# Side-chain replacements in a minibinder for a CoA-binding protein

Our target is a CoA-binding protein from the bacterial candidate phyla: MKIALFGASPRPDSLALKIQNHTISWNQTFLPINPKYEEIDGIKTYPDLTSLPEMPDLVVFMTNPQISLTLLDQVATKKVKKVWFQPGSFDDSVISKAETLGLKINTTHCILVAPQNLVEEFVNKD

Our starting design is a minibinder of 69 residues: DDDDDDDDFDDDETMQLALRQFARTFGPSERRAEERRRIIEELASEQEFDSYEEYRDFVFDAFEELRNQ

Computed backbone of the complex, before any changes:
Amino acid sequence: MKIALFGASPRPDSLALKIQNHTISWNQTFLPINPKYEEIDGIKTYPDLTSLPEMPDLVVFMTNPQISLTLLDQVATKKVKKVWFQPGSFDDSVISKAETLGLKINTTHCILVAPQNLVEEFVNKD
Amino acid sequence: DDDDDDDDFDDDETMQLALRQFARTFGPSERRAEERRRIIEELASEQEFDSYEEYRDFVFDAFEELRNQ
Repeated sequence: MKIALFGASPRPDSLALKIQNHTISWNQTFLPINPKYEEIDGIKTYPDLTSLPEMPDLVVFMTNPQISLTLLDQVATKKVKKVWFQPGSFDDSVISKAETLGLKINTTHCILVAPQNLVEEFVNKD
Repeated sequence: DDDDDDDDFDDDETMQLALRQFARTFGPSERRAEERRRIIEELASEQEFDSYEEYRDFVFDAFEELRNQ
């Protein structure tokens, strides 16, 4: 599975790096997105969703809610349907916009805490 | 708006919302989640964070620590 992360960060011991390492340990493709960085821990980092070399199966949000709201436009343009909002990345406006765009969303689990099969089922379920 | 930091740091309302969302993620019951939220809210209020990222990471680490007791 290919997982893109909005809000990727190179900061030591950060939650973003924990997620990066976590998905790599699952043998999943990790696609970090943050316009501030070109590389994070040896992984090529991209400025936006549009510049990714592959279509992600899942887009994970680690941005504040105001930024998440604006970034949803990129998800719609790229036609990604599965979105995972980390705790702290969404509010009611973000949820409403995501639902209006027809996206399937997670707002109840943290990807570091959720069982891997729960994440896989979310991504694979129609 | 005129702030020139490009950081994701937000106001108290956004920080409180994040606390509630993390509490629901880590707690199997609403009672236990609310208890942990209050503890972590107090700890967070005693510190200063340079960015939303630092605040969010502190909150996650604190909830993880309480879960593992």

All the structures and binding outcomes here are computed predictions, and none comes from an assay.

Let's look at the site. The binder's first helix lies along target loops that include P87 to D91 and H109 to V113. Its third helix meets the target's M62 and N64, a hydrophobic patch made of L15, C110 and L112, and the positively charged R11 and K18. Each trial makes replacements in the parent sequence, meaning the best binder design so far, and is compared with it.

## Trial 1: Q21→R

For the Q21→R variant, the predicted strength of binding shrinks sharply. In the parent, Q21 on the first helix rests against target P87 and F90 and hydrogen-bonds to the backbone of G88 and F90. With arginine, no reliable bound arrangement emerges. Glutamine's amide can both donate and accept hydrogen bonds, and a longer, charged donor probably cannot stand in for it.

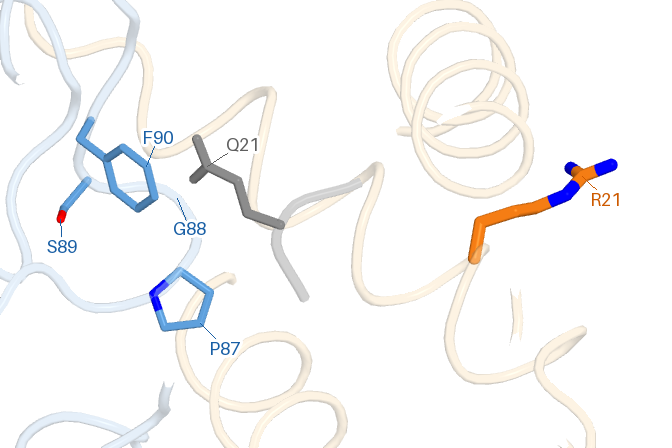
Q21→R beside target P87, G88 and F90, with the old side chain gray, the new one orange and target residues blue. In every panel, a dashed line is a polar contact in that particular model; the discussion ignores those that don't recur across predictions.

## Trial 2: D5→N and E54→D

D5→N with E54→D leaves us a binder predicted to be about equally good. In the binder's opening loop, N5 hydrogen-bonds to target N64, where D5 has no lasting partner. On the third helix, D54 turns a glancing contact with target R11 into a salt bridge, but binder D57 loses its own bridge to that arginine. Gains and losses may cancel, and we keep the parent sequence.

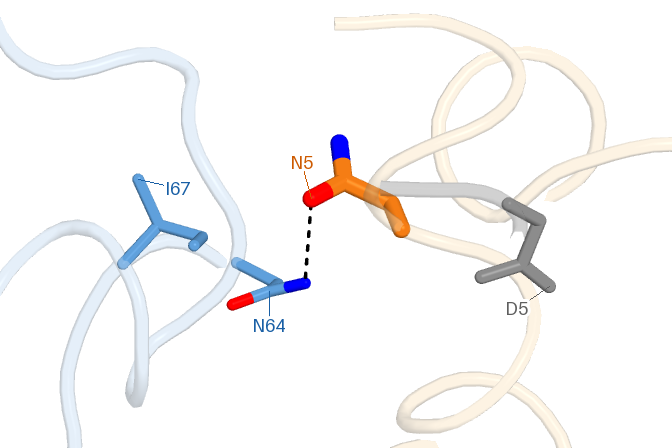
D5→N near target N64 and I67.

## Trial 3: Q21→M and Y52→N

For Q21→M with Y52→N, the direction of predicted binding is steeply downward. Both original residues hydrogen-bond to the backbone of target G88, and the binder's Y52, on the third helix, also leans on target N64. Methionine has no amide, and asparagine lacks tyrosine's reach. Either could matter, but the variant's placement is too uncertain to show new contacts.

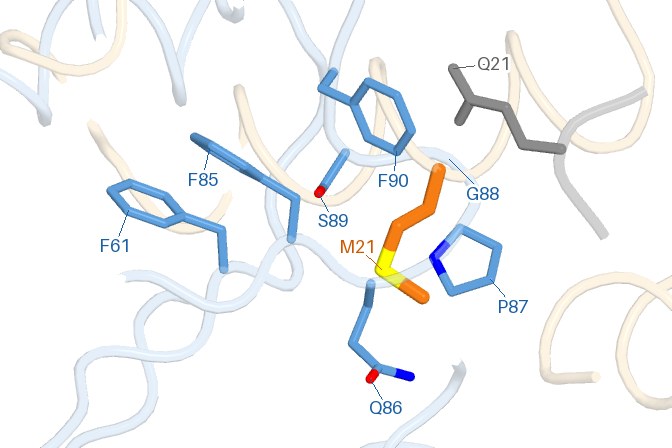
Q21→M beside the target stretch from F85 to F90.

## Trial 4: D57→E and F60→I

Here's the takeaway for D57→E with F60→I: predicted binding deteriorates badly. On the parent's third helix, D57 pairs with target R11 and hydrogen-bonds to the backbone of L15, while binder F60 covers target L15, C110 and L112. The variant finds no convincing position on the target. Charge and hydrophobic character are both preserved, so shape is the likely problem, at either position or both.

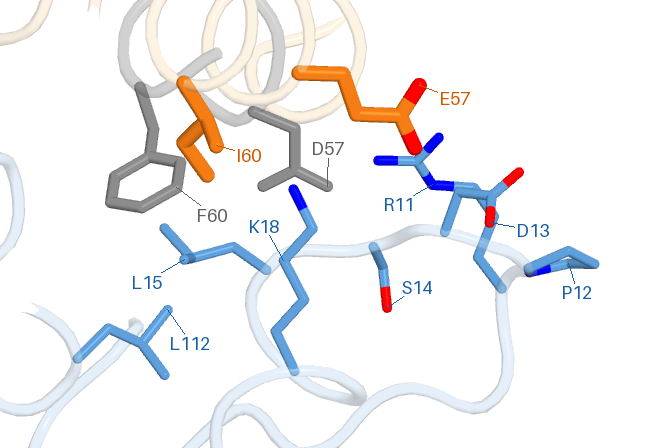
F60→I and D57→E with target R11, S14, L15, K18 and L112.

## Trial 5: D3→Y and E53→A

What happens to predicted binding with D3→Y and E53→A is that it goes up. In the opening loop, D3 has no stable contact, whereas Y3 settles against target P35 and L71, nonpolar surfaces that suit a ring. On the third helix, A53 gives up glutamate's salt bridge and only grazes target R11. The new packing is a plausible explanation, although we can't separate the two replacements. Both go forward in the new parent sequence.

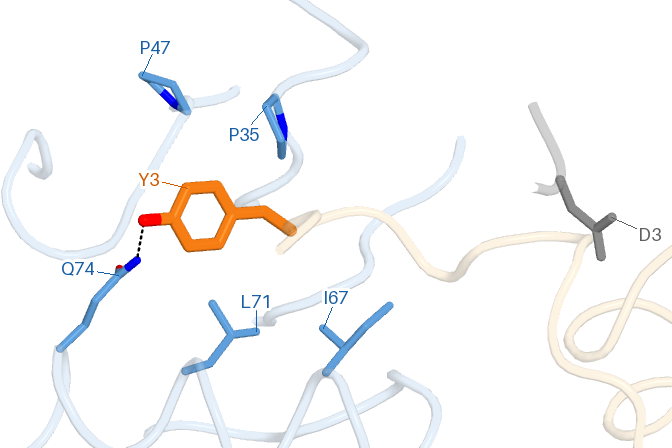
D3→Y among target P35, P47, I67, L71 and Q74.

## Trial 6: D5→N

Now, when it comes to D5→N alone, predicted binding stays about where it is. The parent's aspartate brushes target N64 and I67, and asparagine brushes only N64. With so little contact, the charge on this loop residue seems unimportant. The parent keeps D5.

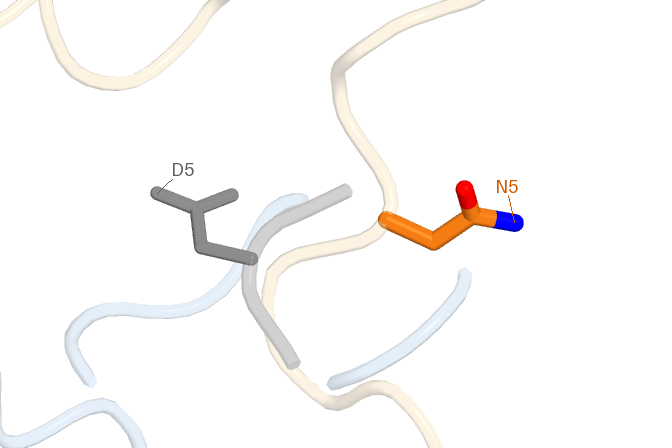
D5→N, with no target residue close enough to be drawn.

## Trial 7: F22→T and A53→Q

For the variant with F22→T and A53→Q, the computed strength of binding shrinks. F22, on the first helix, lies against target L15 and P87, while the smaller threonine scarcely reaches P87. Binder Q53 makes only faint contact with target R11 and N64, adding little over alanine. Lost hydrophobic packing looks the likelier cause, though this pair doesn't isolate it. We keep neither.

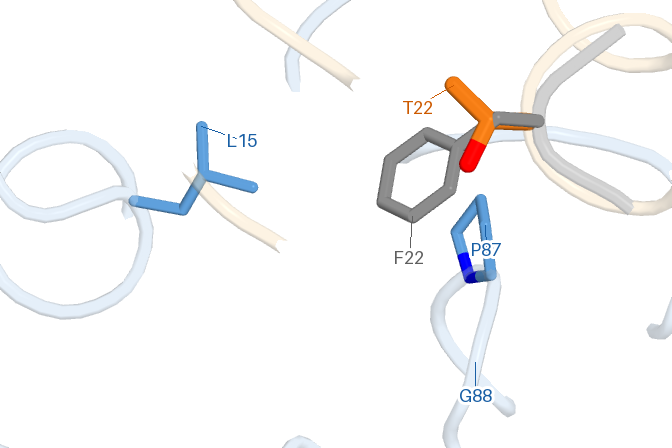
F22→T beside target L15, P87 and G88.

## Trial 8: R24→V and F60→M

R24→V with F60→M leaves us a much weaker binder in the prediction. R24, on the first helix, lightly touches target F90 and T107, and valine holds no lasting contact. Binder M60 still meets target L15, C110 and L112, just as phenylalanine does. These modest contact changes don't explain so large a drop, and the parent sequence stands.

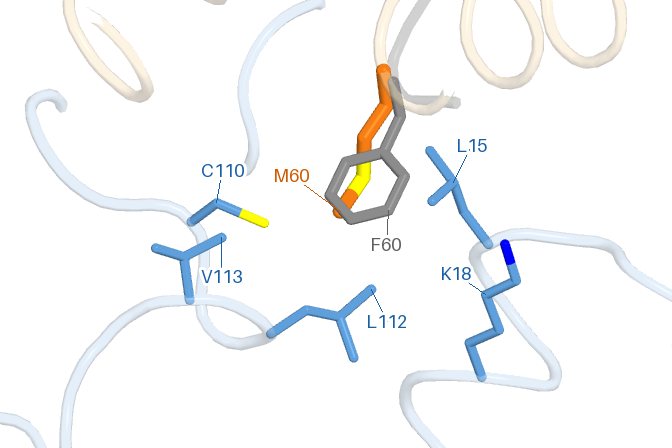
F60→M with target L15, K18, C110, L112 and V113.

## Trial 9: Y52→F

With Y52→F, modelled binding heads downward. The ring still sits against target N64 and G88, but the hydrogen bond to the G88 backbone is gone. This is a clean comparison, because the replacement removes only a hydroxyl group. We can reasonably infer that the hydrogen bond contributes, and Y52 stays.

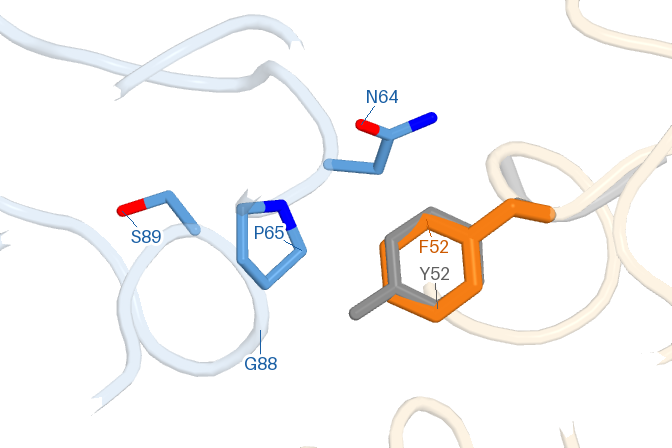
Y52→F beside target N64, P65, G88 and S89.

## Trial 10: Y3→L and D57→S

The takeaway for Y3→L with D57→S is that predicted binding holds roughly steady. Leucine keeps tyrosine's contacts with target P35 and L71 and adds I33 and N34. Serine loses aspartate's links to target R11, S14 and L15, and hydrogen-bonds to the backbone of D13 instead.

Elsewhere, binder D6 picks up a salt bridge with target R11, while binder D4 and R56 gain hydrogen bonds to target Y37 and the T63 backbone, respectively. This rearrangement may offset the losses. The parent sequence is unchanged.

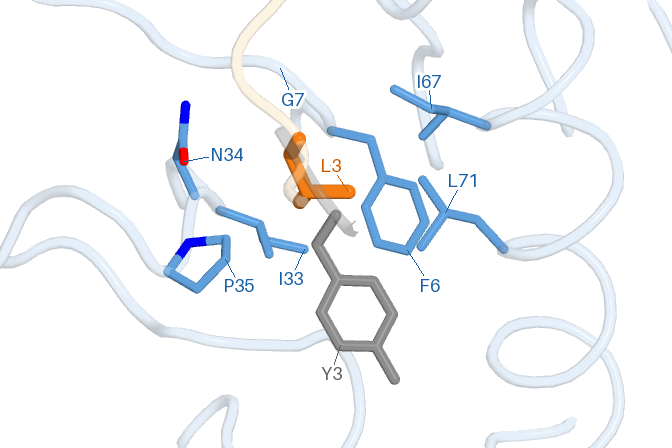
Y3→L among target F6, I33, N34, P35 and L71.

## Trial 11: Q21→A and Y52→N

What happens with Q21→A and Y52→N is that predicted binding goes down a long way. The binder no longer has a well-defined place on the target. Alanine cannot reproduce glutamine's hydrogen bonds to target G88 and F90, and asparagine is probably too short to reach G88 as tyrosine does. As in trial 3, we can't divide the loss between them.

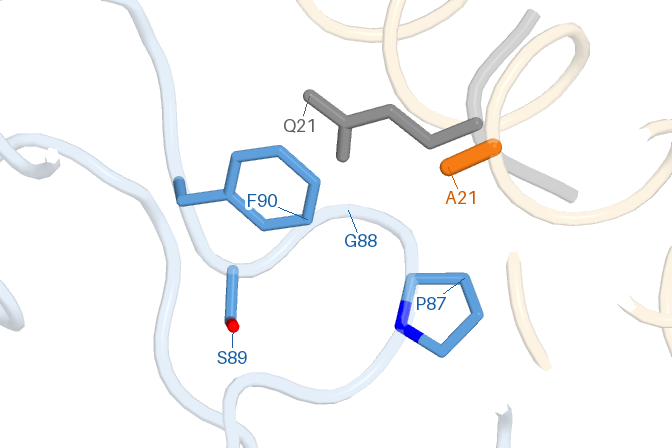
Q21→A beside target P87, G88, S89 and F90.

## Trial 12: F60→M

When it comes to F60→M on its own, predicted binding gets worse. Methionine keeps target L15 and L112 but here loses C110. Since that contact survives in trial 8, the more general inference is that a flexible chain fills this patch less well than a broad ring. The larger drop in that trial also suggests that R24→V has a cost, at least alongside M60.

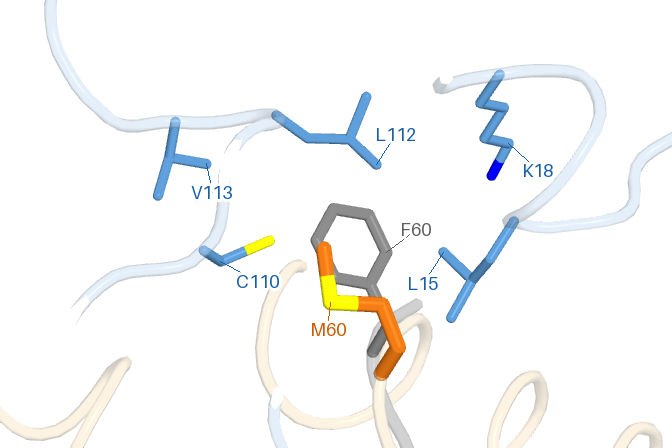
F60→M facing target L15, C110 and L112.

## Trial 13: A18→E

For the A18→E variant, the expected strength of binding shrinks drastically. A18, on the first helix, only just touches target G88, yet with glutamate there is no trustworthy model of the complex. Probably a long, charged side chain has neither room nor a partner so near the target's backbone. A residue can make little contact and still need to be small.

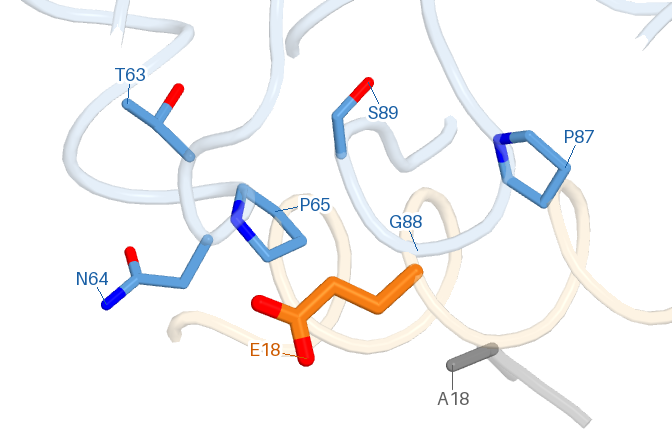
A18→E near target N64, P65, P87 and G88.

## Trial 14: A18→N and Q21→F

A18→N with Q21→F leaves the design a far weaker binder, as modelled. We can't read new contacts, because its position is uncertain. Asparagine adds bulk next to target G88, and phenylalanine cannot make glutamine's hydrogen bonds to that loop. Either could be responsible, since both binder positions have been sensitive to single replacements.

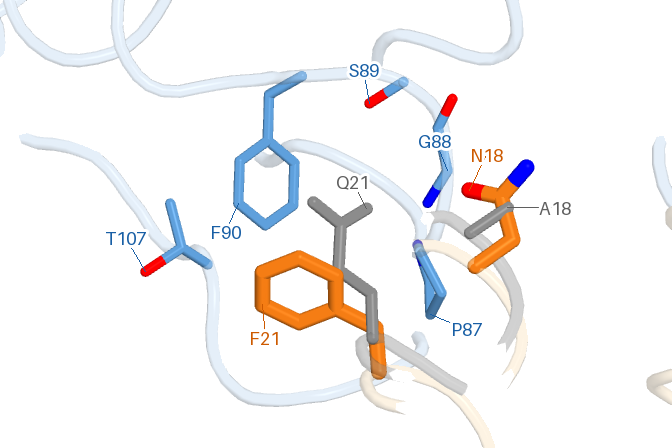
Q21→F and A18→N with target P87, G88, F90 and T107.

## Trial 15: D4→N and F60→R

For D4→N with F60→R, predicted binding points strongly downward. In the parent, loop residue D4 merely skims target K36, while F60 covers the hydrophobic patch. The variant has no dependable bound structure. Putting a charge against target L15 and L112 is the more likely culprit, though the arginine isn't tested alone.

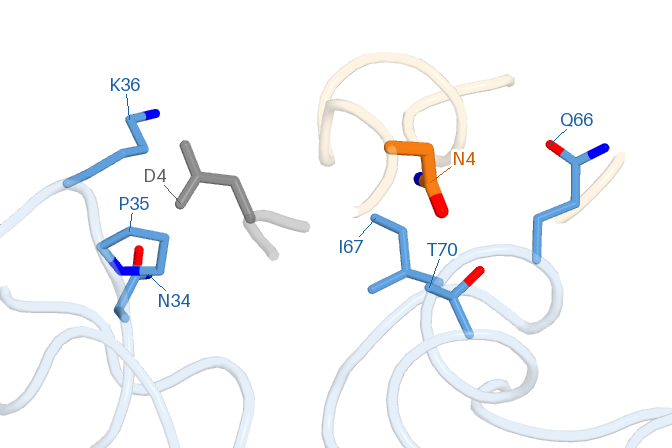
D4→N near target N34, P35, K36 and I67.

## Trial 16: T25→A

Here's the takeaway for T25→A: predicted binding improves. In the parent, T25 on the first helix rests on target C110. Alanine contacts both H109 and C110, and the neighbouring binder residue R24 now lies against target T108. A smaller side chain may let the helix sit closer to this loop, and alanine also favors a helix more than threonine does. A25 joins Y3 and A53 in the parent sequence.

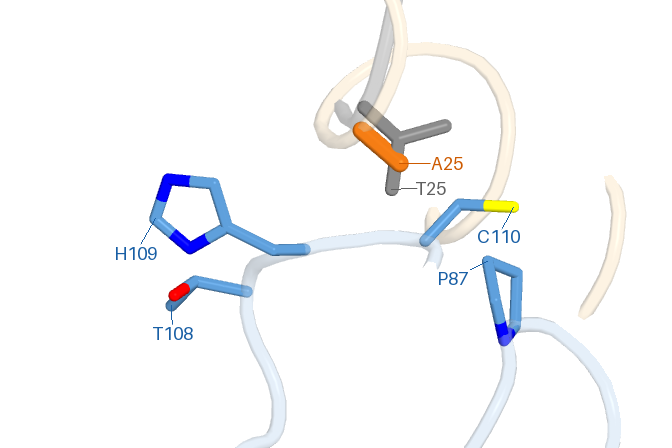
T25→A beside target P87, T108, H109 and C110.

## Trial 17: D4→G and Q16→L

What happens to computed binding with D4→G and Q16→L is that it more or less stays put. In this parent, D4 forms a salt bridge with target K36, which glycine gives up. Position 16, on the first helix, has no lasting target contact as either residue. The bridge appears dispensable, perhaps because water competes for those charges. Neither replacement is kept.

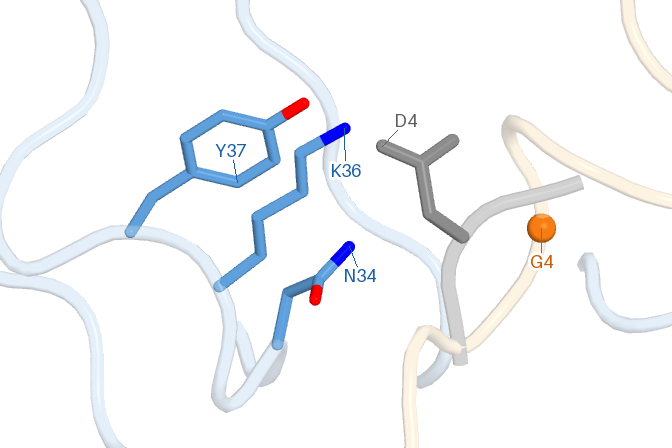
D4→G near target N34, K36 and Y37.

## Trial 18: D5→N and A53→E

Now, when it comes to D5→N with A53→E, predicted binding gets worse. Binder N5 loses aspartate's faint contacts with target M62, T63, N64 and I67. Binder E53 gains a salt bridge and packing with target R11, which alanine hardly reaches, plus a hydrogen bond to S9. The contacts therefore don't explain the decline. D5→N alone makes little difference in an earlier parent, so suspicion falls on the glutamate, without proof. We keep the parent sequence.

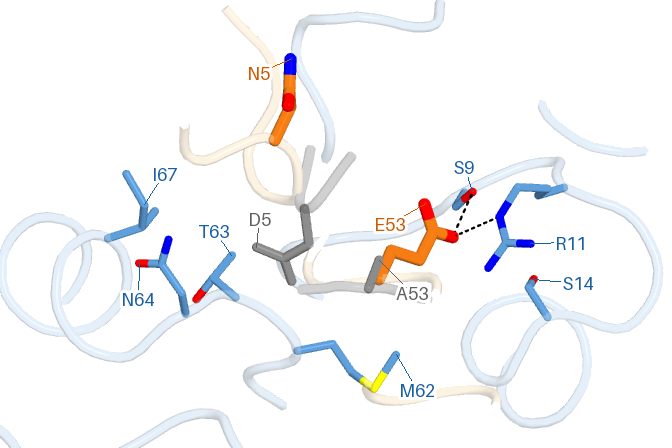
D5→N and A53→E with target S9, R11, M62, T63, N64 and I67.

## The resulting design: D3→Y, T25→A and E53→A

The best design overall carries these three replacements and is predicted to bind far better than the start, with a confidently modelled interface: DDYDDDDDFDDDETMQLALRQFARAFGPSERRAEERRRIIEELASEQEFDSYAEYRDFVFDAFEELRNQ

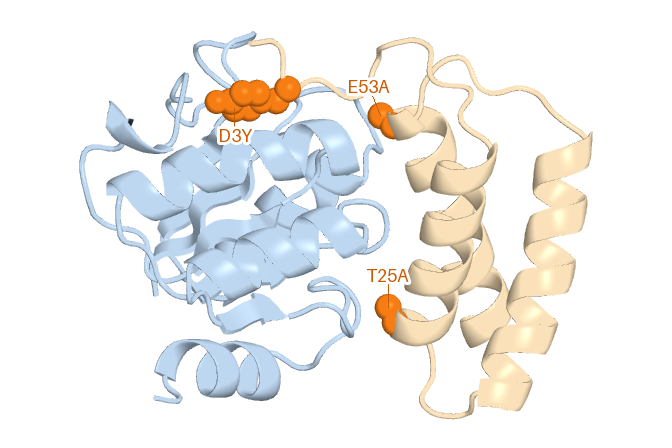
The whole final complex, with the target pale blue, the binder pale orange and the side chains that differ from the start as orange spheres.

## What this target wants from a binder

First, the predictions favor side chains that hydrogen-bond to the target's backbone around G88: glutamine at binder position 21 and tyrosine at 52. They also favor aromatic rings around target L15, with the clearest evidence for binder F60 and suggestive evidence for F22. Alanine is favored at binder positions 18 and 25, where the first helix approaches target loops.

Toward the edge, the predictions appear to favor a hydrophobic residue at binder position 3, tyrosine or perhaps leucine, against target P35 and L71, together with alanine at binder position 53. Binder R24 also looks worth keeping. Binder T14, L17, F26, R56 and D61 make further contacts, but no trial tests them.

What the predictions discourage is bulk and charge at position 18, giving up the amide at 21 or the hydroxyl at 52, and trading away the ring at 60. Salt bridges are a less reliable guide: those from binder D4 and D57 can be lost in paired replacements at little predicted cost, and the variant that restores one at 53 fares worse. On this target, the predictions favor backbone hydrogen bonds and closely fitted packing over additional charge pairs.